# Nanobody edits against Priestia 3-isopropylmalate dehydratase

Target, 3-isopropylmalate dehydratase from Priestia: MSGAISIISIIPYTYVERKIKRTQKVTIQHSKDMCLYTDNIQTENDCFHINSIFDISYKCVSKESGFLYLHTNQGMFAYTIHTDPAAFIAAYKDIKKKG

Starting nanobody (both chains numbered sequentially): QVQLVESGGGPVEAGGSLRLSCAASGRTSSIGFMAWFRQAPGKEREFLSVLRWDDGKTSIADSVKGRFTMSRDPAKITVYLQMNGLKPEDTAVYYCAALSEPEGGGPLGVSQFDDWGQGTQVTVSS

Folding the sequences together gives this model.
Amino acid sequence: MSGAISIISIIPYTYVERKIKRTQKVTIQHSKDMCLYTDNIQTENDCFHINSIFDISYKCVSKESGFLYLHTNQGMFAYTIHTDPAAFIAAYKDIKKKG
Amino acid sequence: QVQLVESGGGPVEAGGSLRLSCAASGRTSSIGFMAWFRQAPGKEREFLSVLRWDDGKTSIADSVKGRFTMSRDPAKITVYLQMNGLKPEDTAVYYCAALSEPEGGGPLGVSQFDDWGQGTQVTVSS
Repeated sequence: MSGAISIISIIPYTYVERKIKRTQKVTIQHSKDMCLYTDNIQTENDCFHINSIFDISYKCVSKESGFLYLHTNQGMFAYTIHTDPAAFIAAYKDIKKKG
Repeated sequence: QVQLVESGGGPVEAGGSLRLSCAASGRTSSIGFMAWFRQAPGKEREFLSVLRWDDGKTSIADSVKGRFTMSRDPAKITVYLQMNGLKPEDTAVYYCAALSEPEGGGPLGVSQFDDWGQGTQVTVSS
């Protein structure tokens, strides 16, 4: 099995790990990649077959950030992004048109 | 803080229908998402449906797709769960939950929801 699977589109996302230590809240921010392939989307912890995704949408929260939402058969997934998602969403929609 | 009150549960015959309601009050302007979960005796709380408040888009669990539909009335700050074709295995306490802002790295799971209703019992007899 030697097939190369090419990333069609990639978008970085961040998430926050929140800890409460005694009376203080500690916040750690992580950066990861969401990768779109022909038949799936992969993140740090999840792999979504394209057919399990009903829609991908974006909500701007500030000038520099927003949420990318994956509406799936396993619920809604929310990913904080700091870059323009237009190319990623467009690539996803192109795949859905062909499927 | 958001207060949530479920209603519409009760006994129902198999094959029947129920419509659950969940009215929100308090700091409702902070609501980003509302969701329905259920918990059968001896089982963990199970995701059923979630609605994004600003555009009304929903996701629904495969186990109830085609039978359950989530909707909202934004004027009343209320969400609904229309349950059709009910089966004895749908017997559970049904919970409404609200979330203001996601953690941003994955699913909107049980642990992320800030506010919960008291639950409403649905009992489906054969």

All structures and binding effects described here were computed, not measured.

## P102R/E103M

With P102R/E103M in CDR3, predicted binding was weaker than for the starting design. The edits replaced a rigid proline and made the loop more positive. Neither design had a reliable pose, so contacts could not explain the difference.

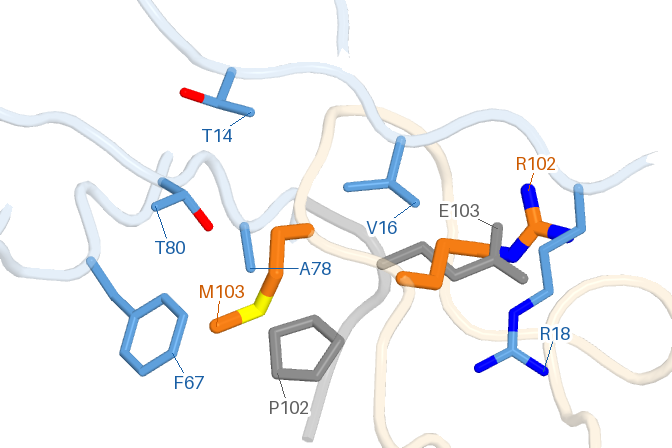
P102R/E103M near target T14, R18 and F67, with old side chains gray, new ones orange and target residues blue. Throughout, dashed lines are the polar contacts of just the one model drawn; a bond that most other predictions lack is treated as absent in the text.

## K57I/P107G/L108G

K57I in CDR2, with P107G/L108G in CDR3, was predicted to destabilize the complex. Two more glycines may have loosened an already glycine-rich loop, but there was no dependable pose to check this against.

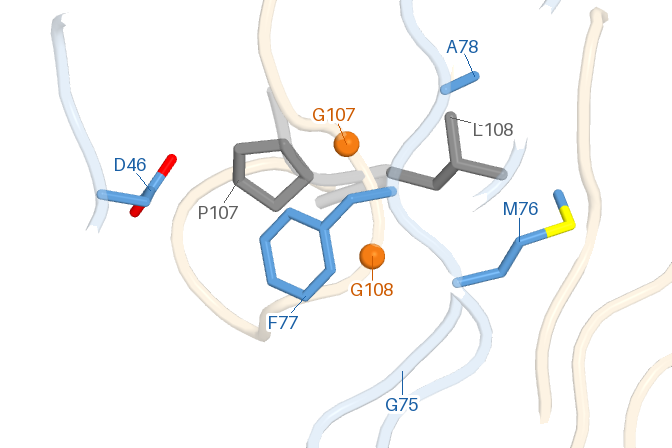
P107G/L108G near target M76, F77 and A78.

## R52Y/E103R/G104D

Predicted binding was weaker for R52Y/E103R/G104D. This candidate put an aromatic ring in CDR2 and rearranged the charges in CDR3. Its placement on the target remained uncertain, leaving the cause unknown.

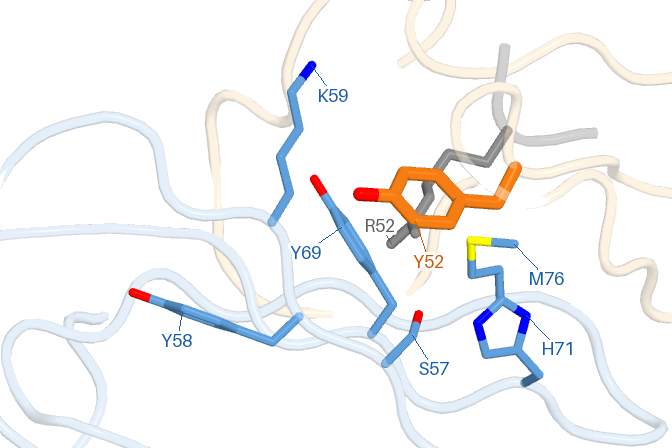
R52Y near target S57, K59, Y69 and H71.

## R52K/S59A/G106M

R52K/S59A/G106M was predicted to destabilize the complex. CDR2 kept its charge but lost a hydroxyl, while CDR3 gained a long hydrophobic side chain. No trustworthy pose emerged.

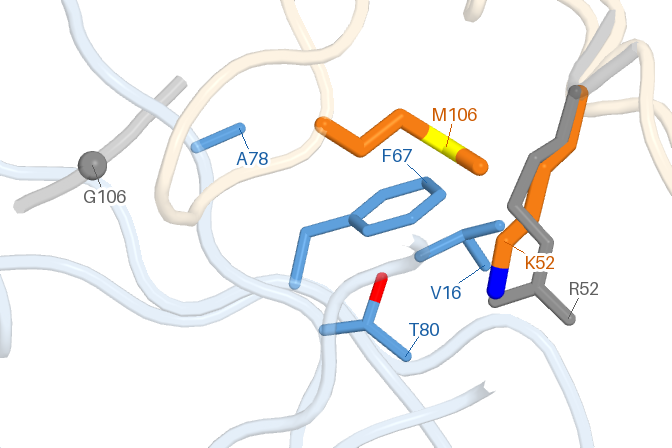
R52K/G106M, with the old binder overlaid on the new pose, and target F67, A78 and T80.

## R52W/G104T/G106D

For R52W/G104T/G106D, predicted binding was weaker. A bulky ring in CDR2 and polar replacements for two CDR3 glycines left the binding mode unresolved. The starting design remained the incumbent.

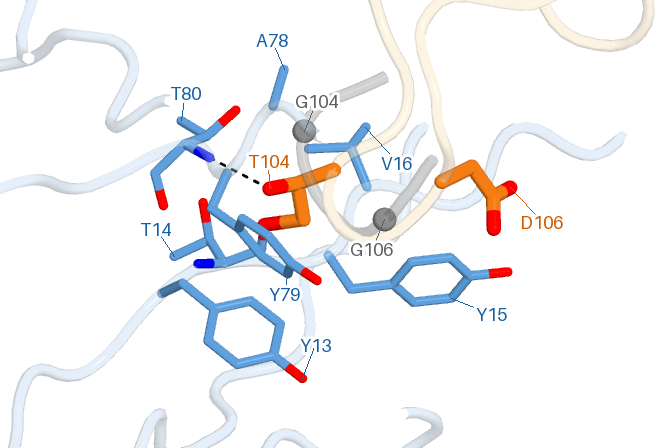
G104T/G106D near target Y13, T14, Y79 and T80.

## G105T/P107H

G105T/P107H in CDR3 was predicted to stabilize the complex greatly, and the candidate became the incumbent. A well-defined pose appeared for the first time. Binder T105 rested against target Y13 and Y79 and hydrogen-bonded to the backbone of target T14 and T80. Binder H107 lay against target F77 and hydrogen-bonded to the backbone of Q74, in a target loop.

Threonine favors extended conformations, and replacing proline frees a backbone NH, so both edits may have helped CDR3 lie along the target strand. Their separate contributions were not tested.

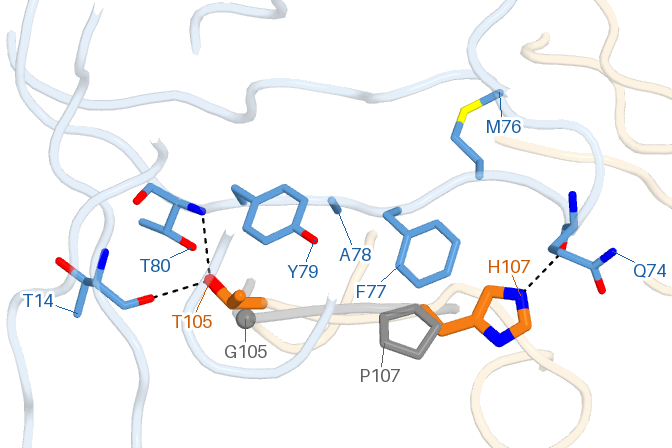
G105T/P107H near target T14, Q74, F77, Y79 and T80.

## G104P/H107G

Predicted binding was far weaker with G104P/H107G, and the pose became unreliable. Binder G104 had only grazed target F67, A78 and T80, but proline would restrict the loop there. Glycine at 107 removed the ring that had met target F77. Either could have unsettled CDR3.

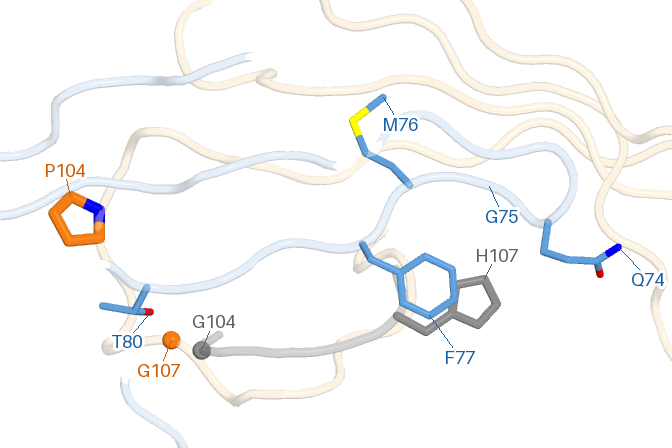
G104P/H107G, overlaid on the earlier pose, near target Q74, F77 and T80.

## V50I/P102W/G104N

V50I/P102W/G104N was predicted to destabilize the complex severely. In the incumbent, V50 of CDR2 sat against target G75 and M76, and P102 of CDR3 against target F67, Y69 and A78. All three replacements were larger, so crowding might explain why no clear pose survived.

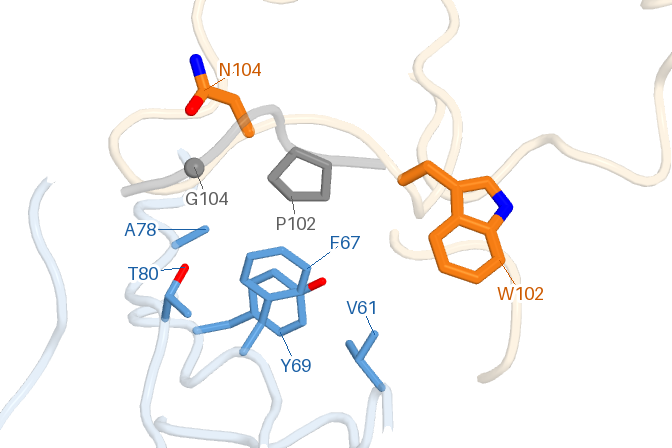
P102W/G104N, overlaid on the earlier pose, near target F67, Y69 and A78.

## T58M/F113Y

T58M in CDR2 and F113Y in CDR3 gave stronger predicted binding, and both were carried forward. Neither old residue had touched the target consistently. Binder M58 now brushed target F54 and H71, while Y113 still made no lasting contact.

Elsewhere, binder F47 gained packing on target N73, binder R52 met target H71, and binder K57 moved from target H71 to D55. The salt bridge from binder D54 to target K59 was lost. The benefit may have come indirectly, through resettling of CDR2.

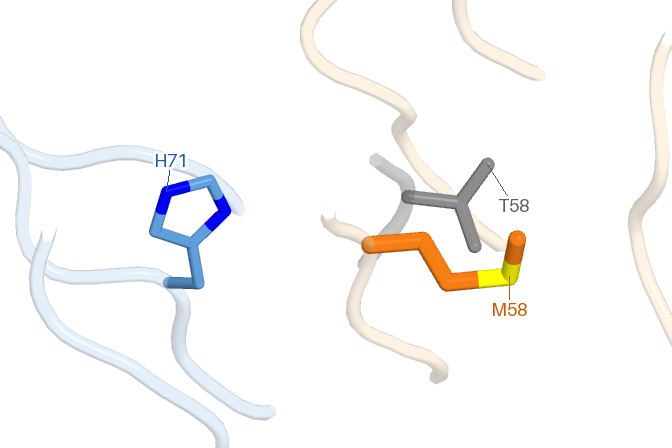
T58M near target H71.

## G32A/D55A/L99I

G32A/D55A/L99I, one edit in each CDR, was predicted to stabilize the complex and produced the next incumbent. Binder D55 had barely reached target S57, and none of the new residues made steady contact.

Binder D54 regained its salt bridge with target K59, although binder R52 also came near that like charge. Binder K57 traded a salt bridge with target D55 for a hydrogen bond to the backbone of target F54, and left the vicinity of the positive target K93. Binder E101 lost contact with target F67. These mixed shifts suggested an indirect effect that could not be assigned to one edit.

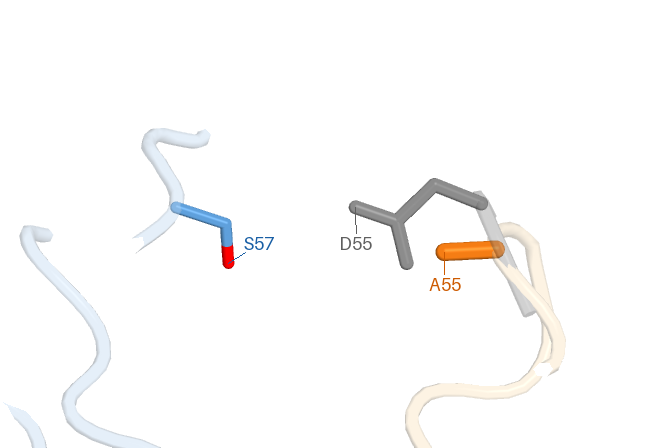
Binder edit D55A near target S57.

## S100E/H107F

With S100E/H107F in CDR3, predicted binding was much weaker and the pose was no longer credible. Binder S100 had made no steady contact. Phenylalanine kept a ring at 107 but lacked histidine's polar nitrogens, so it may have forfeited the bond to the target Q74 backbone. The added charge at 100 could also have disturbed the loop.

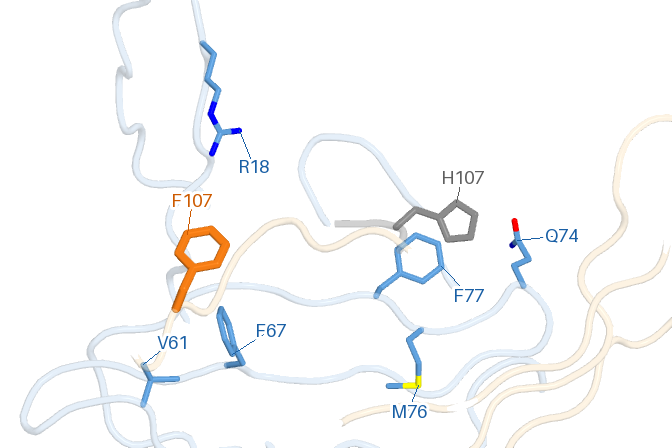
H107F, overlaid on the earlier pose, near target Q74, M76 and F77.

## G104H/L108Y

G104H/L108Y was predicted to destabilize the complex sharply, leaving no reliable pose. Binder L108 had paired its backbone with target M76 and packed against M76 and A78, while G104 skimmed the target surface. Two added rings may have kept CDR3 from approaching the strand closely enough.

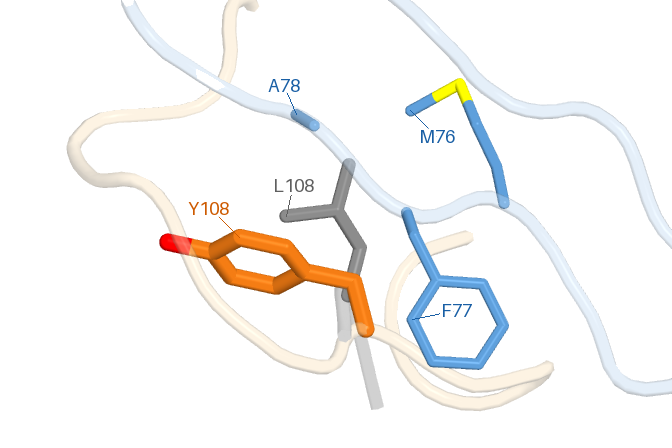
L108Y near target M76, F77 and A78.

## F33L/R52Y/G106R

Predicted binding was far weaker for F33L/R52Y/G106R, which could not be placed with confidence. F33 of CDR1 had covered target Y69 and M76, and binder G106 had paired its backbone with target A78. Binder R52 had hydrogen-bonded to target S57 and the Y58 backbone while lying against K59, Y69 and H71. Tyrosine removed a like charge beside K59 but probably could not reproduce that network.

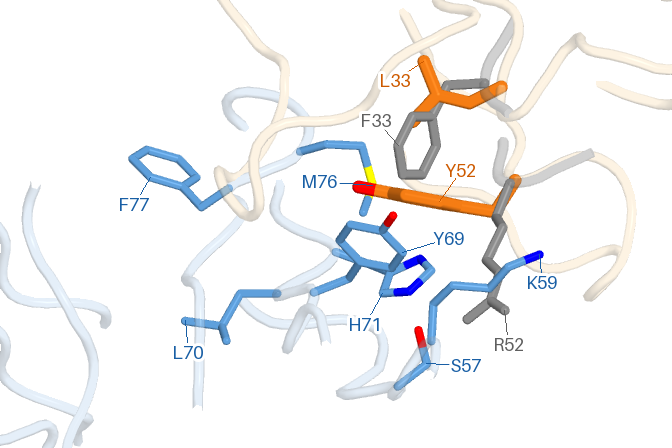
F33L/R52Y, overlaid on the earlier pose, near target S57, K59, Y69 and M76.

## R52H/G106D

R52H/G106D was predicted to destabilize the complex markedly, and the pose became uncertain. Histidine may have been too short for arginine's bonds to target S57 and Y58. Aspartate introduced a charged side chain where glycine had met the target A78 backbone.

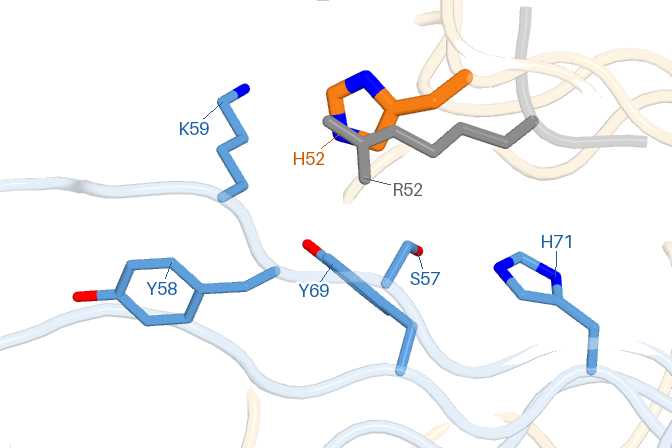
R52H near target S57, Y58, K59 and H71.

## F33M/R52I/L108F

F33M/R52I/L108F gave much weaker predicted binding and no dependable pose. Isoleucine could not supply the side-chain hydrogen bonds of binder R52. The other edits reshaped two groups that had packed on target M76, suggesting that hydrophobicity alone was not enough.

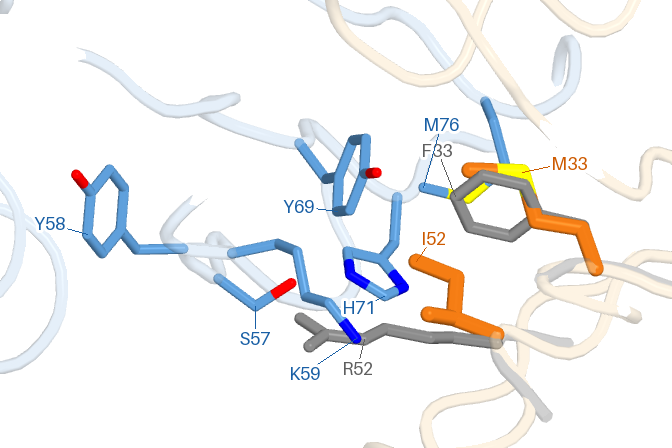
F33M/R52I, overlaid on the earlier pose, near target S57, Y69 and M76.

## P102F/E103M

P102F/E103M was predicted to destabilize the complex greatly. Binder F102 packed on target F67 and A78, where proline had only grazed F67 and Y69. Binder M103 still touched target R18 but lacked glutamate's salt bridge. Binder K57 and T105 also lost their hydrogen bonds to the backbone of target F54 and A78, respectively. Added packing, and the loss of binder R52's close approach to target K59, apparently did not compensate.

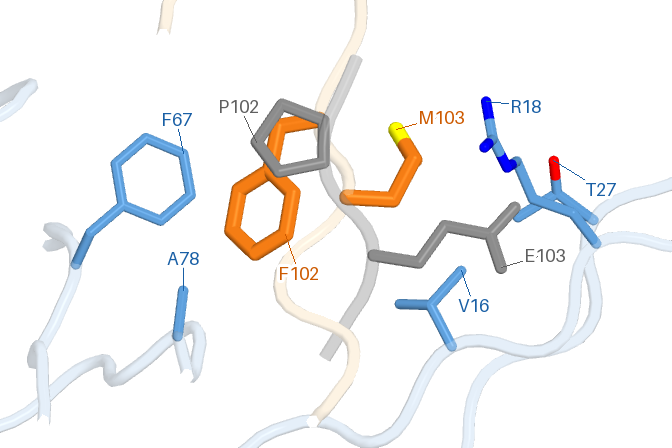
P102F/E103M, with the old binder overlaid on the new pose, near target R18, F67 and A78.

## V50I/H107Y/L108W

For V50I/H107Y/L108W, predicted binding was far weaker. The pose shifted, and binder I50 and W108 made no steady contact. Binder Y107 only brushed target M76, losing histidine's contacts with Q74 and F77. Binder P102 gained target A78, but framework F47 left target N73 and Q74. The larger residues probably did not fit the original arrangement.

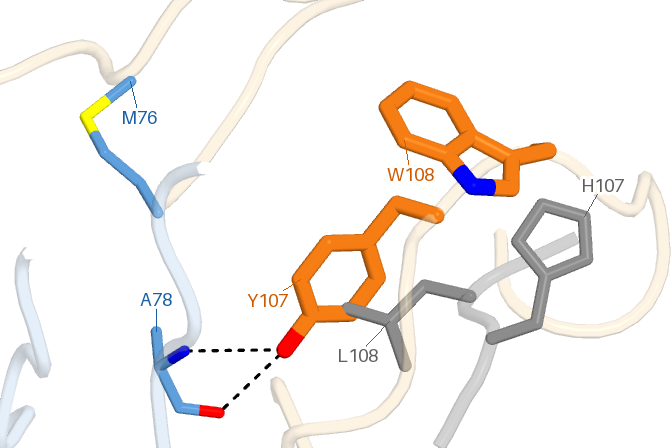
H107Y/L108W, with the old binder overlaid on the new pose, near target M76 and A78.

## F33I/V50I/L108F

F33I/V50I/L108F was predicted to destabilize the complex severely. All three original residues had packed on target M76. The replacements were equally nonpolar in character, yet no clear pose remained, which suggested that shape mattered around this methionine.

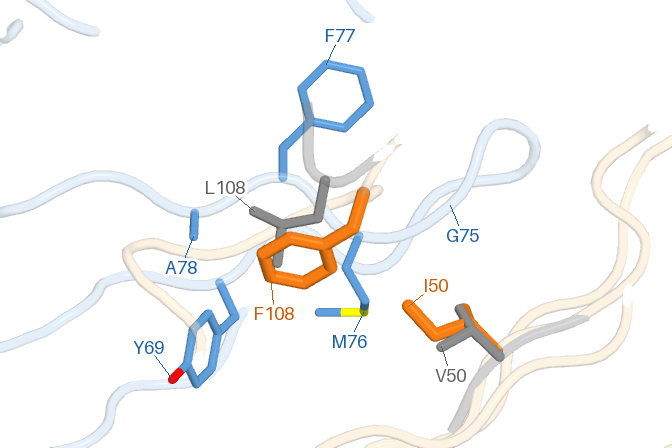
V50I/L108F, overlaid on the earlier pose, near target G75, M76 and A78.

## F33Y/R52S/G106N

With F33Y/R52S/G106N, predicted binding was much weaker and the pose unresolved. The edits added a hydroxyl near target Y69 and M76, removed arginine's reach, and placed a side chain at the backbone pairing with target A78. Any of these could have contributed.

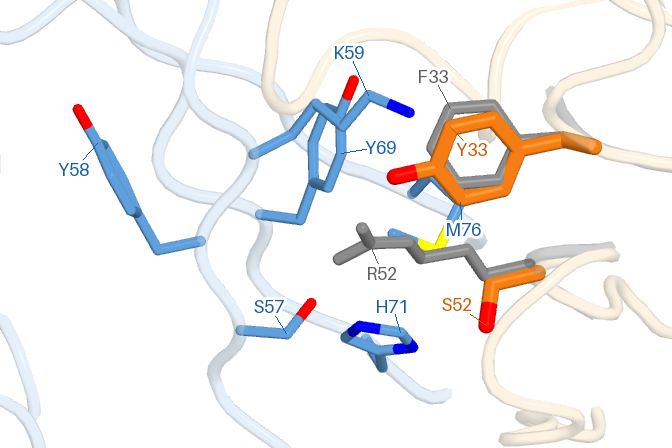
F33Y/R52S, overlaid on the earlier pose, near target S57, Y58, Y69 and M76.

## What the target wants from a binder

The best design carried G32A/D55A/T58M/L99I/G105T/P107H/F113Y and had a confident pose, with far stronger predicted binding than the start.

Final sequence: QVQLVESGGGPVEAGGSLRLSCAASGRTSSIAFMAWFRQAPGKEREFLSVLRWDAGKMSIADSVKGRFTMSRDPAKITVYLQMNGLKPEDTAVYYCAAISEPEGTGHLGVSQYDDWGQGTQVTVSS

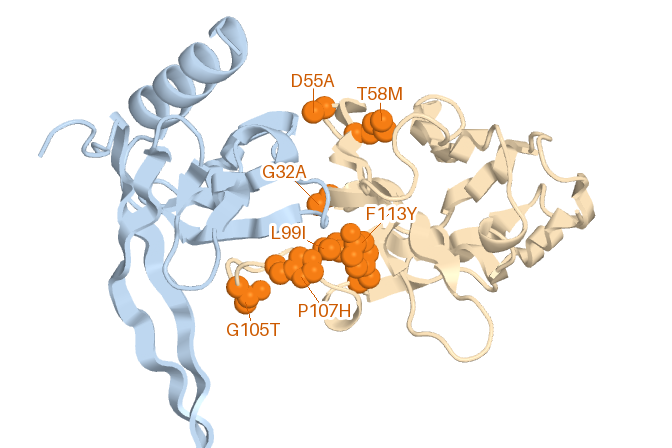
The final complex, with the target pale blue, the binder pale orange and side chains that differ from the start as orange spheres.

The predictions favored a CDR3 lying along the target strand, with the backbone of binder T105 and G106 bonded to target A78, and that of L108 to M76. They favored threonine at 105, glycine at 104 and 106, and a polar ring, histidine, at 107 beside target Q74 and F77. Binder F33, V50 and L108 supplied hydrophobic packing around target M76.

The preferred polar partners were a long arginine at binder 52 for target S57 and Y58, and acids at binder 54 and 103 for target K59 and R18. Binder K57, S59 and I60 met target F54, while framework F47 and D62 engaged the target loop around N73.

The predictions argued against replacing binder R52, adding side chains at 104 or 106, enlarging 50, 102 or 108, or altering F33, E103 or H107. Because every candidate combined edits, these preferences remained inferences about individual positions. Once a pose existed, the further predicted gains came from editing residues with little or no target contact.